Researcher: The target is elongation factor 1-beta from the TACK group.

Target sequence: MGKVLVLVRLLPEDVETTPETLLERVKEKLPEIYEVLRHQAEPIAFGLQALRMIIAMPEEYIGGTNELEEILSQVQGVSQVDVLNVSRAL

Starting nanobody, numbered sequentially: QVQLQESGGGLEQPGGSLRLSCATSGVASRPKNMGWYRQAPGKQRELVATFIDDFDPVYADFVEGRFTISRDNAKNTVYLQMNGLRPEDTAVYYCHALARARGVSTPGDYWGQGTQVTVSS

Predicted structure:
């Protein structure tokens, strides 16, 4: 059973929503089939910081990253979800 | 055209060490994702270790601290230091990169030819 590593970026709604806050909310909302392997802050402008994450998910998941993107978009404080790349085992 | 050149495989005894190298050529820019996968006979290809963007590398659980991935960005080369080798590490090891070839606007997945690692039982 293979894994897919997804690099995502979450943009916050405002400067008061920090990457640390977003990460806590992500971990509360993500189903167990997703695992956050790495995270880091990305400065954008004027105090805004995005949250970048590497998330592992099962390769056999039919919907690709669509479900992951939907879940992340509903996290409180997220204004935008960008899937930056997807690494697949072949 | 993008090419990945692997080297460093071979035969080793249990507990031994090998160092794999993979050099990249033909890229428009330095690959941000680059790493190692392996495939044993009768098994599916599986991740061993990889760099993704500027994050610390990701290792498969079976590595258990025995392997270390590193890179030399000036040479567009990635390495895998393999210590504490076990017979179950016997496999063909493939280098992988997510890279953009010259004249191509979208990155693609590229694989090396593979290098055999055999650990005697």
């Amino acid at each position: 059973m293979g894994k897919v590593l997804v690099l995502v970026r979450l943009l916050p709604e405002d400067v008061e929503t920090t990457p640390e806050t977003l990460l806590e909310r992500v971990k509360e909302k993500l189903p167990e089939i997703y695992e956050v392997l790495r995270h880091q802050a990305e400065p954008i402008a004027f105090g805004l910081q995005a949250l970048r994450m590497i998330i592992a998910m099962p390769e056999e998941y039919i919907g690709g990253t669509n479900e992951l993107e939907e879940i992340l978009s509903q996290v409180q404080g997220v204004s935008q979800v960008d899937v930056l790349n997807v690494s697949r085992a072949l | 055209q993008v090419q990945l050149q692997e080297s460093g495989g071979g035969l080793e005894q249990p507990g031994g060490s090998l160092r794999l190298s993979c050099a990249t050529s033909g890229v428009a820019s330095r690959p941000k994702n680059m790493g190692w996968y392996r495939q044993a006979p009768g098994k599916q290809r599986e991740l061993v270790a990889t760099f993704i963007d500027d994050f610390d590398p990701v290792y498969a659980d079976f590595v258990e601290g025995r392997f270390t991935i590193s890179r030399d960005n000036a040479k567009n080369t990635v390495y895998l230091q393999m210590n504490g080798l076990r017979p179950e590490d016997t496999a063909v090891y493939y280098c992988h990169a997510l890279a953009r070839a010259r004249g191509v606007s979208t990155p693609g997945d590229y694989w090396g030819q593979g290098t055999q690692v055999t650990v005697s039982s």

Modeller: Every structure and outcome here is a prediction, with no measured affinity behind it.

Researcher: The first design is p.Asp54Phe. The binder's Asp54, in CDR2, forms a salt bridge with target Arg52. How does it fare?

Modeller: It is inferior by the score to the starting nanobody, which remains the baseline. The variant has no reliable placement on the target. Phenylalanine cannot supply the negative charge that pairs with arginine, which probably explains the loss.

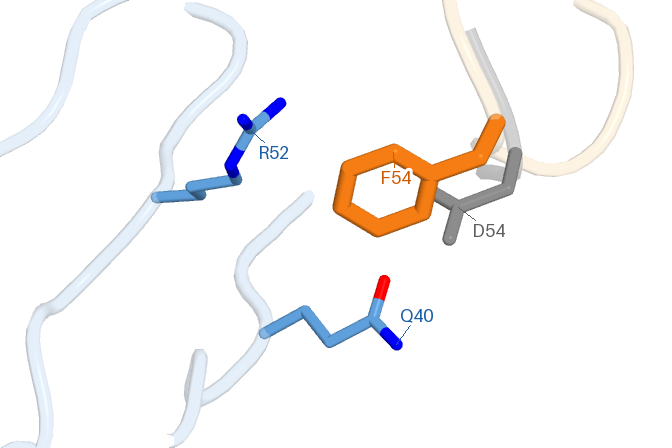
The edit p.Asp54Phe is shown with the old side chain in gray, the new one in orange, and target Gln40 and Arg52 in blue. The close-ups each come from a single predicted structure, whose polar contacts are dashed; the text follows the consensus of the predictions, so the two can differ.

Researcher: What about p.Ile52Phe + p.Asp53Gly, also in CDR2? Binder Ile52 rests against target Leu5, Leu7 and Ile54, while binder Asp53 touches target Leu7 and pairs with target Arg52.

Modeller: By the score this is inferior, and its docking is uncertain. The ring may crowd the hydrophobic patch, while glycine removes a charge and may loosen the loop. Either edit could be responsible.

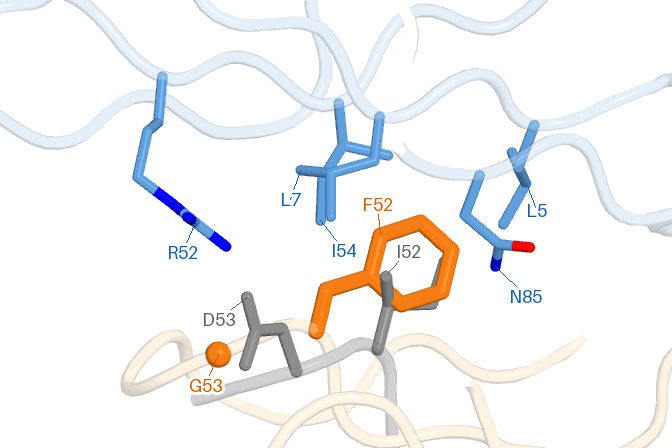
The edits p.Ile52Phe + p.Asp53Gly appear with target Leu5, Leu7, Arg52, Ile54 and Asn85.

Researcher: And p.Asp54Thr + p.Phe55Tyr? Binder Asp54 pairs with target Arg52, and its neighbour Phe55 lies against target Leu7, Arg38, His39, Gln40, Arg52 and Ile54.

Modeller: The pair is inferior by the score, with no dependable binding arrangement. Losing the salt bridge could suffice, although tyrosine's hydroxyl may also be hard to accommodate.

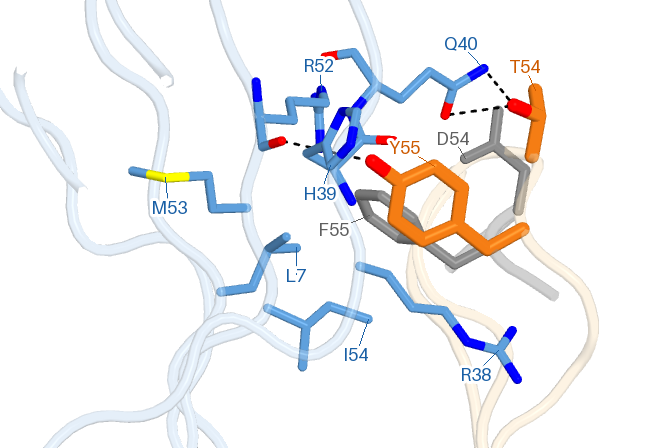
The edits p.Asp54Thr + p.Phe55Tyr are drawn with target residues including Arg38, Gln40 and Arg52.

Researcher: In CDR3, binder Val104 has no lasting contact with the target. What does p.Val104Ser do?

Modeller: It is about level by the score, so the baseline stays. Serine makes no lasting contact either, which suggests that this position contributes little to the interface.

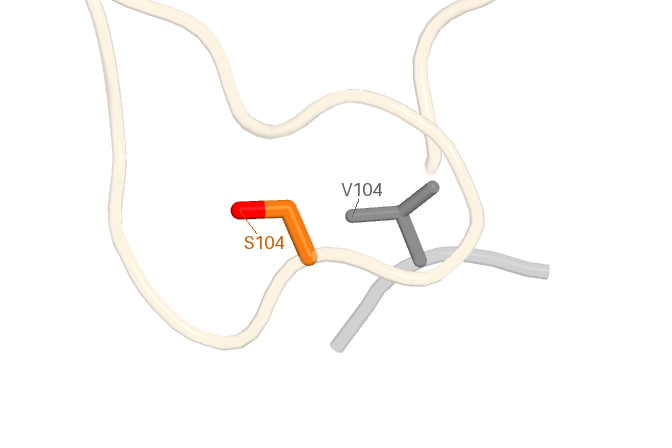
The edit p.Val104Ser is shown with no target residue near enough to draw.

Researcher: Take p.Phe55Trp + p.Asp56Phe. Binder Phe55 sits across the target's strands, and binder Asp56 has a backbone hydrogen bond with target Arg38.

Modeller: That design is inferior by the score and cannot be placed with confidence. Two enlarged side chains in a row may be too bulky here, but their effects cannot be separated.

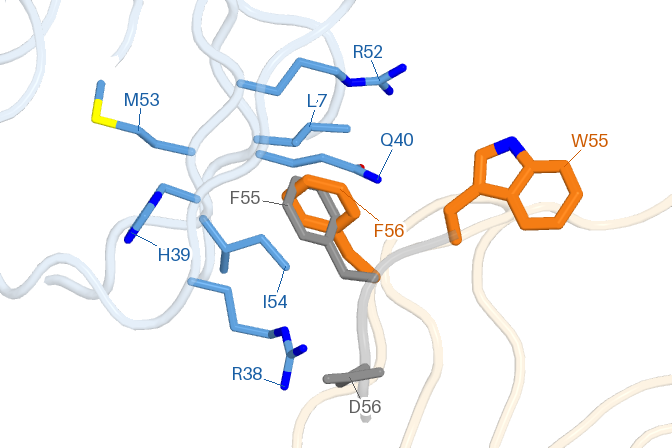
The edits p.Phe55Trp + p.Asp56Phe appear with target residues including Arg38, His39 and Gln40.

Researcher: How about p.Lys32Gln + p.Ala101Gly? Neither the binder's Lys32 in CDR1 nor its Ala101 in CDR3 touches the target consistently.

Modeller: This is superior by the score and becomes the baseline. Gln32 grazes target Leu84 and Asn85, while Gly101 has no stable contact. Binder Asp56 loses its backbone bond to target Arg38, and binder Leu98 loosens against target Asn85. These contacts do not explain the gain, and neither edit can take sole credit.

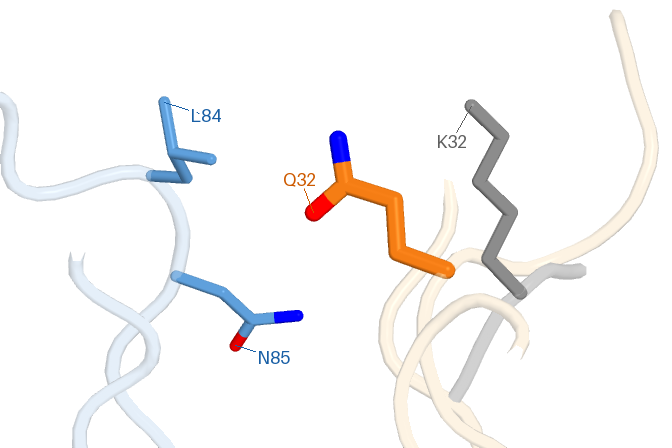
The edit p.Lys32Gln is shown beside target Leu84 and Asn85.

Researcher: Binder Leu98, in CDR3, now only brushes target Asn85 and Val86. What happens with p.Leu98Lys?

Modeller: The design is superior by the score, so Lys98 joins the baseline. It packs against target Asn85, and a long side chain with a polar tip may suit that polar surface. Binder Gln32 gains contact with target Leu7 and a hydrogen bond to target Asn85, and binder Asp56 regains its backbone bond. Binder Tyr37 and Ile52 lose their packing against target Ala89 and Leu5, respectively. The benefit may therefore be partly indirect.

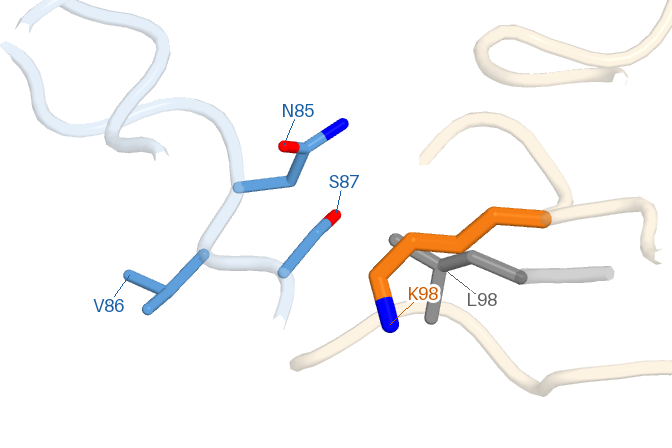
The edit p.Leu98Lys is drawn with target Asn85, Val86 and Ser87.

Researcher: In this baseline, binder Ile52 contacts target Leu7 and Ile54. How does p.Ile52Leu compare?

Modeller: It is inferior by the score. Leucine keeps target Ile54 but exchanges target Leu7 for Leu5. Since size and hydrophobicity hardly change, isoleucine's branching close to the backbone probably fits the patch better.

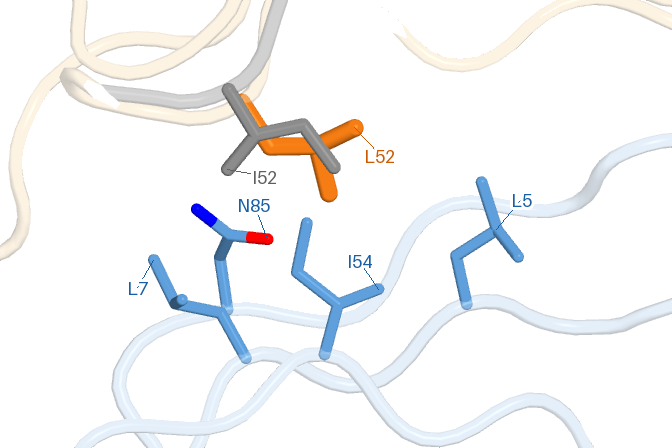
The edit p.Ile52Leu appears with target Leu5, Leu7, Ile54 and Asn85.

Researcher: And p.Ile52Ser, starting from those same isoleucine contacts?

Modeller: By the score, serine is far inferior, and no trustworthy complex emerges. A small polar side chain presumably leaves the hydrophobic patch poorly covered, a greater disruption than changing the branching.

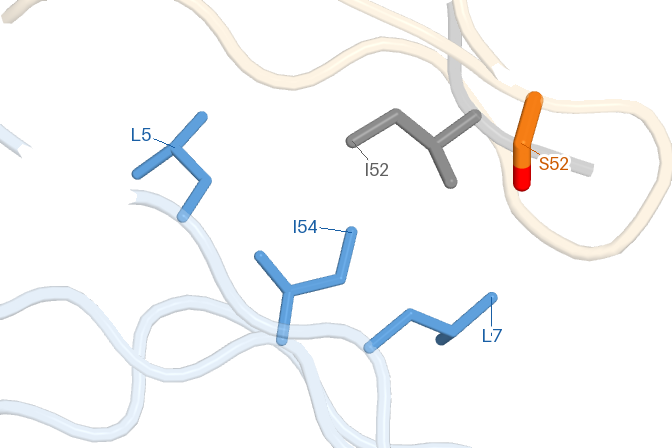
The edit p.Ile52Ser is shown with target Leu5, Leu7 and Ile54.

Researcher: What of p.Phe55Tyr + p.Asp56Trp? Binder Phe55 now touches target Met53 as well as its original partners, and binder Asp56 has its backbone bond to target Arg38.

Modeller: The combination is far inferior by the score, with no reliable placement. As with the earlier pair at these positions, added aromatic bulk may keep CDR2 from settling onto the strands.

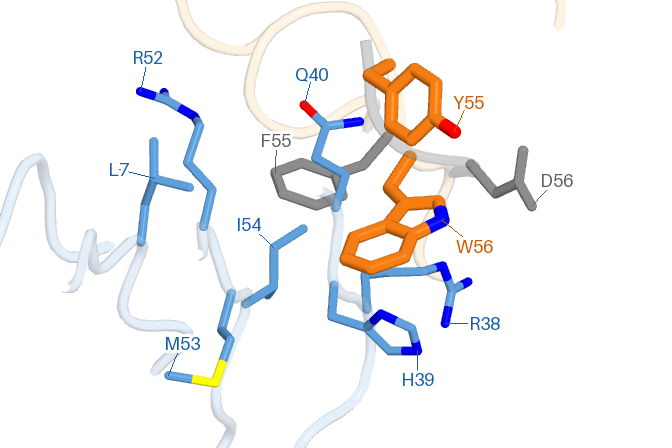
The variant p.Phe55Tyr + p.Asp56Trp is laid onto the baseline's pose, with target residues including Leu7, Arg38 and Met53.

Researcher: Further along CDR2, binder Val58 leans on target Leu5. How does p.Val58Ala fare?

Modeller: It is far inferior by the score, and its position on the target is uncertain. Alanine is likely too short to maintain the packing, so even this small hydrophobic contact seems to matter.

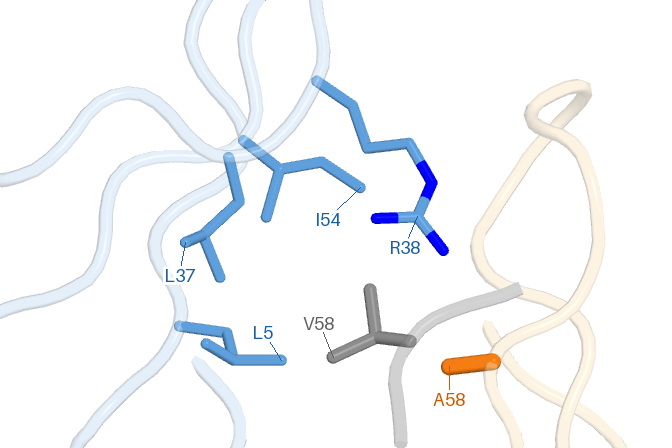
The edit p.Val58Ala appears with target Leu5, Leu37, Arg38 and Ile54.

Researcher: Binder Asp53 forms a salt bridge with target Arg52. What follows from p.Asp53Arg?

Modeller: The result is far inferior by the score, without a convincing docked structure. Reversing the charge probably turns attraction to the target's arginine into repulsion, and the extra length may add crowding.

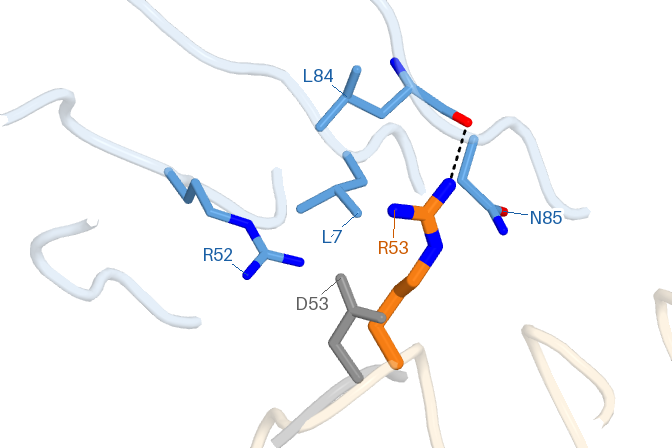
The edit p.Asp53Arg is drawn with target Leu7, Arg52, Leu84 and Asn85.

Researcher: Consider p.Asn33Glu + p.Ile52Met. Binder Asn33, in CDR1, hydrogen-bonds to target Asn85 and Ser87, while binder Ile52 touches target Leu7 and Ile54.

Modeller: This design is inferior by the score. Glu33 keeps both hydrogen bonds and packs against target Ser87, while Met52 touches target Leu5 and Ile54. Binder Asp53 gains contact with target Leu7, binder Val58 reaches target Arg38, and binder Lys98 hydrogen-bonds to target Asn85. However, binder Gln32 loses its packing against target Leu7 and its bond to target Asn85. Those losses may outweigh the gains, or methionine may share leucine's poorer fit.

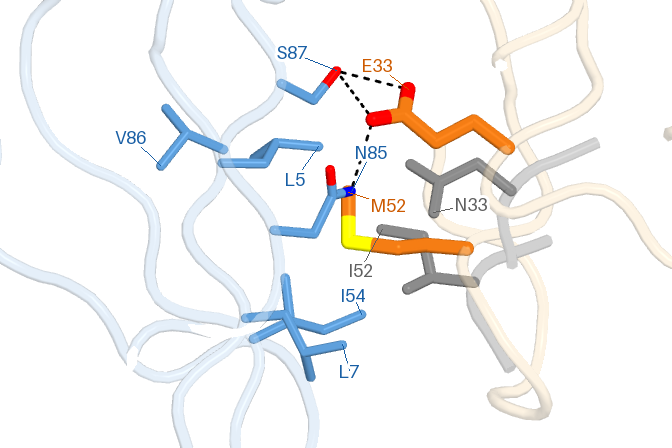
The edits p.Asn33Glu + p.Ile52Met appear with target residues including Leu5, Ile54, Asn85 and Ser87.

Researcher: Back at binder Asp53, paired with target Arg52, what does p.Asp53Trp give?

Modeller: A design that is far inferior by the score and has no well-defined binding mode. Tryptophan and arginine both remove the negative charge and add bulk, which suggests that this position prefers a small acidic residue.

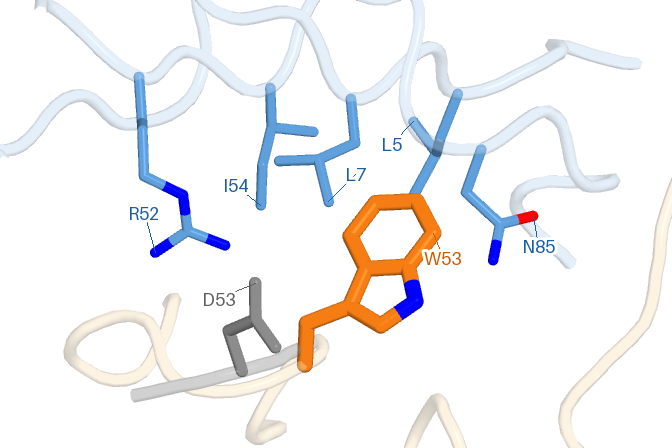
The edit p.Asp53Trp is shown with target Leu5, Leu7, Arg52, Ile54 and Asn85.

Researcher: And p.Asn33Glu + p.Phe55Tyr? Binder Asn33 bonds to target Asn85 and Ser87, and binder Phe55 covers the site around target Arg38 and Arg52.

Modeller: By the score it is far inferior, and the docking is unreliable. Glu33 still allows a defined complex when paired with Met52, whereas no design containing Tyr55 does. That casts suspicion on tyrosine's hydroxyl, though no design isolates it.

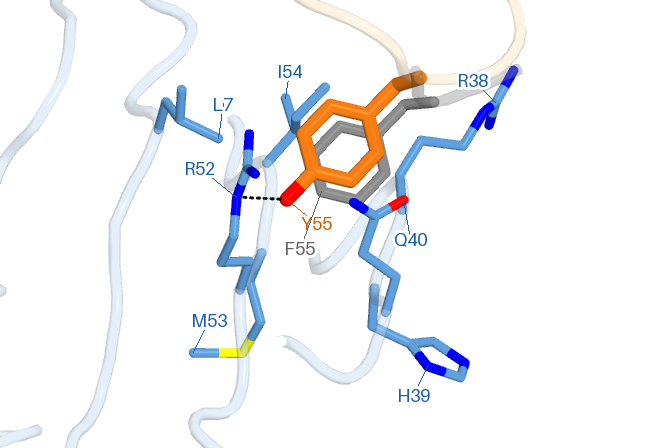
The edit p.Phe55Tyr is drawn with target residues including Arg38, Gln40 and Arg52.

Researcher: What about p.Asn33Thr alone, replacing the asparagine bonded to target Asn85 and Ser87?

Modeller: It is inferior by the score. Thr33 only skims those residues, although binder Ile52 regains target Leu5. Threonine's hydroxyl probably lacks the reach to make the hydrogen bonds that asparagine and glutamate can.

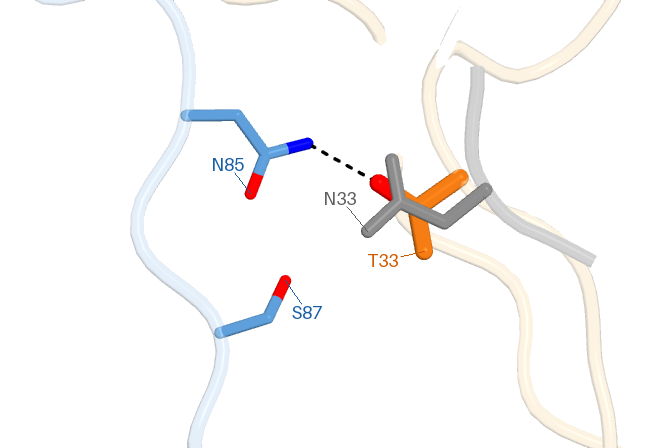
The edit p.Asn33Thr appears beside target Asn85 and Ser87.

Researcher: How does p.Phe55Met do? The binder's phenylalanine touches target Leu7, Arg38, His39, Gln40, Arg52, Met53 and Ile54.

Modeller: It is superior by the score and is carried forward. Met55 keeps all those partners. Binder Gln32 gains a hydrogen bond to the backbone of target Leu84 but leaves target Leu7, and binder Ile52 adds target Leu5 and Asn85. Binder Asp56 loses its backbone bond, and binder Lys98 its packing against target Asn85. A flexible hydrophobic chain may conform to this site better than a rigid ring, consistent with the tyrosine and tryptophan designs.

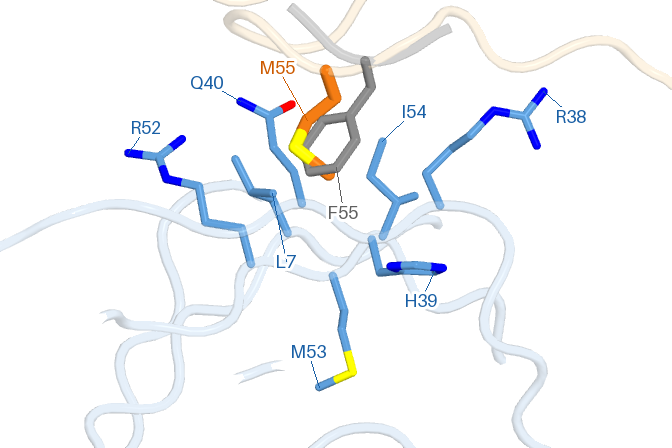
The edit p.Phe55Met is shown with target Leu7, Arg38, His39, Gln40, Arg52, Met53 and Ile54.

Researcher: Which design is best overall?

Modeller: The one carrying p.Lys32Gln + p.Phe55Met + p.Leu98Lys + p.Ala101Gly. It is far superior to the start by the score, and its interface is predicted with moderate confidence.

Final sequence: QVQLQESGGGLEQPGGSLRLSCATSGVASRPQNMGWYRQAPGKQRELVATFIDDMDPVYADFVEGRFTISRDNAKNTVYLQMNGLRPEDTAVYYCHAKARGRGVSTPGDYWGQGTQVTVSS

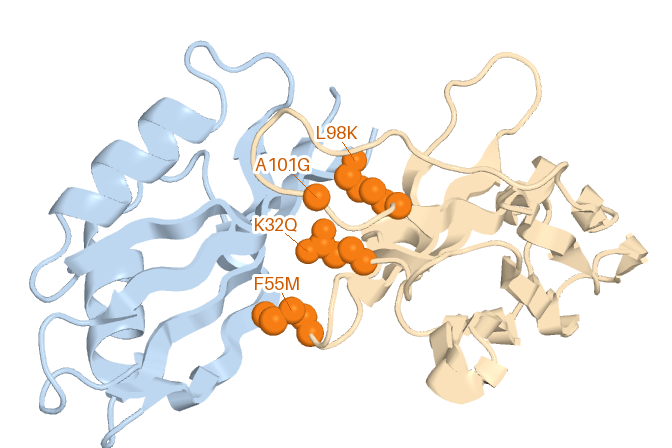
The whole final complex shows the target in pale blue and the binder in pale orange, with side chains that differ from the start as orange spheres.

Researcher: What does this target want from a binder?

Modeller: The predictions favor a CDR2 that lays well-fitted hydrophobic side chains across the target's strands around Leu5, Leu7 and Ile54. In the binder, that means isoleucine at 52, flexible methionine at 55 and valine at 58. Alongside them, aspartates at 53 and 54 pair with target Arg52, and the latter also hydrogen-bonds to target Gln40 in the final model.

Around target Leu84, Asn85 and Ser87, they favor polar side chains with enough reach to hydrogen-bond. Binder Asn33 and Gln32 fill that role, though the benefit of Gln32 cannot be separated from that of Gly101. Lysine is preferred to leucine at binder position 98, even though its packing does not persist. The framework's Tyr37 and Leu47 touch target Ala89 in the final model, but no edit tests them.

The predictions argue against removing either aspartate's charge, shrinking or reshaping the binder's side chain at 52, shortening those at 33 and 58, or loading 55 and 56 with larger aromatic rings.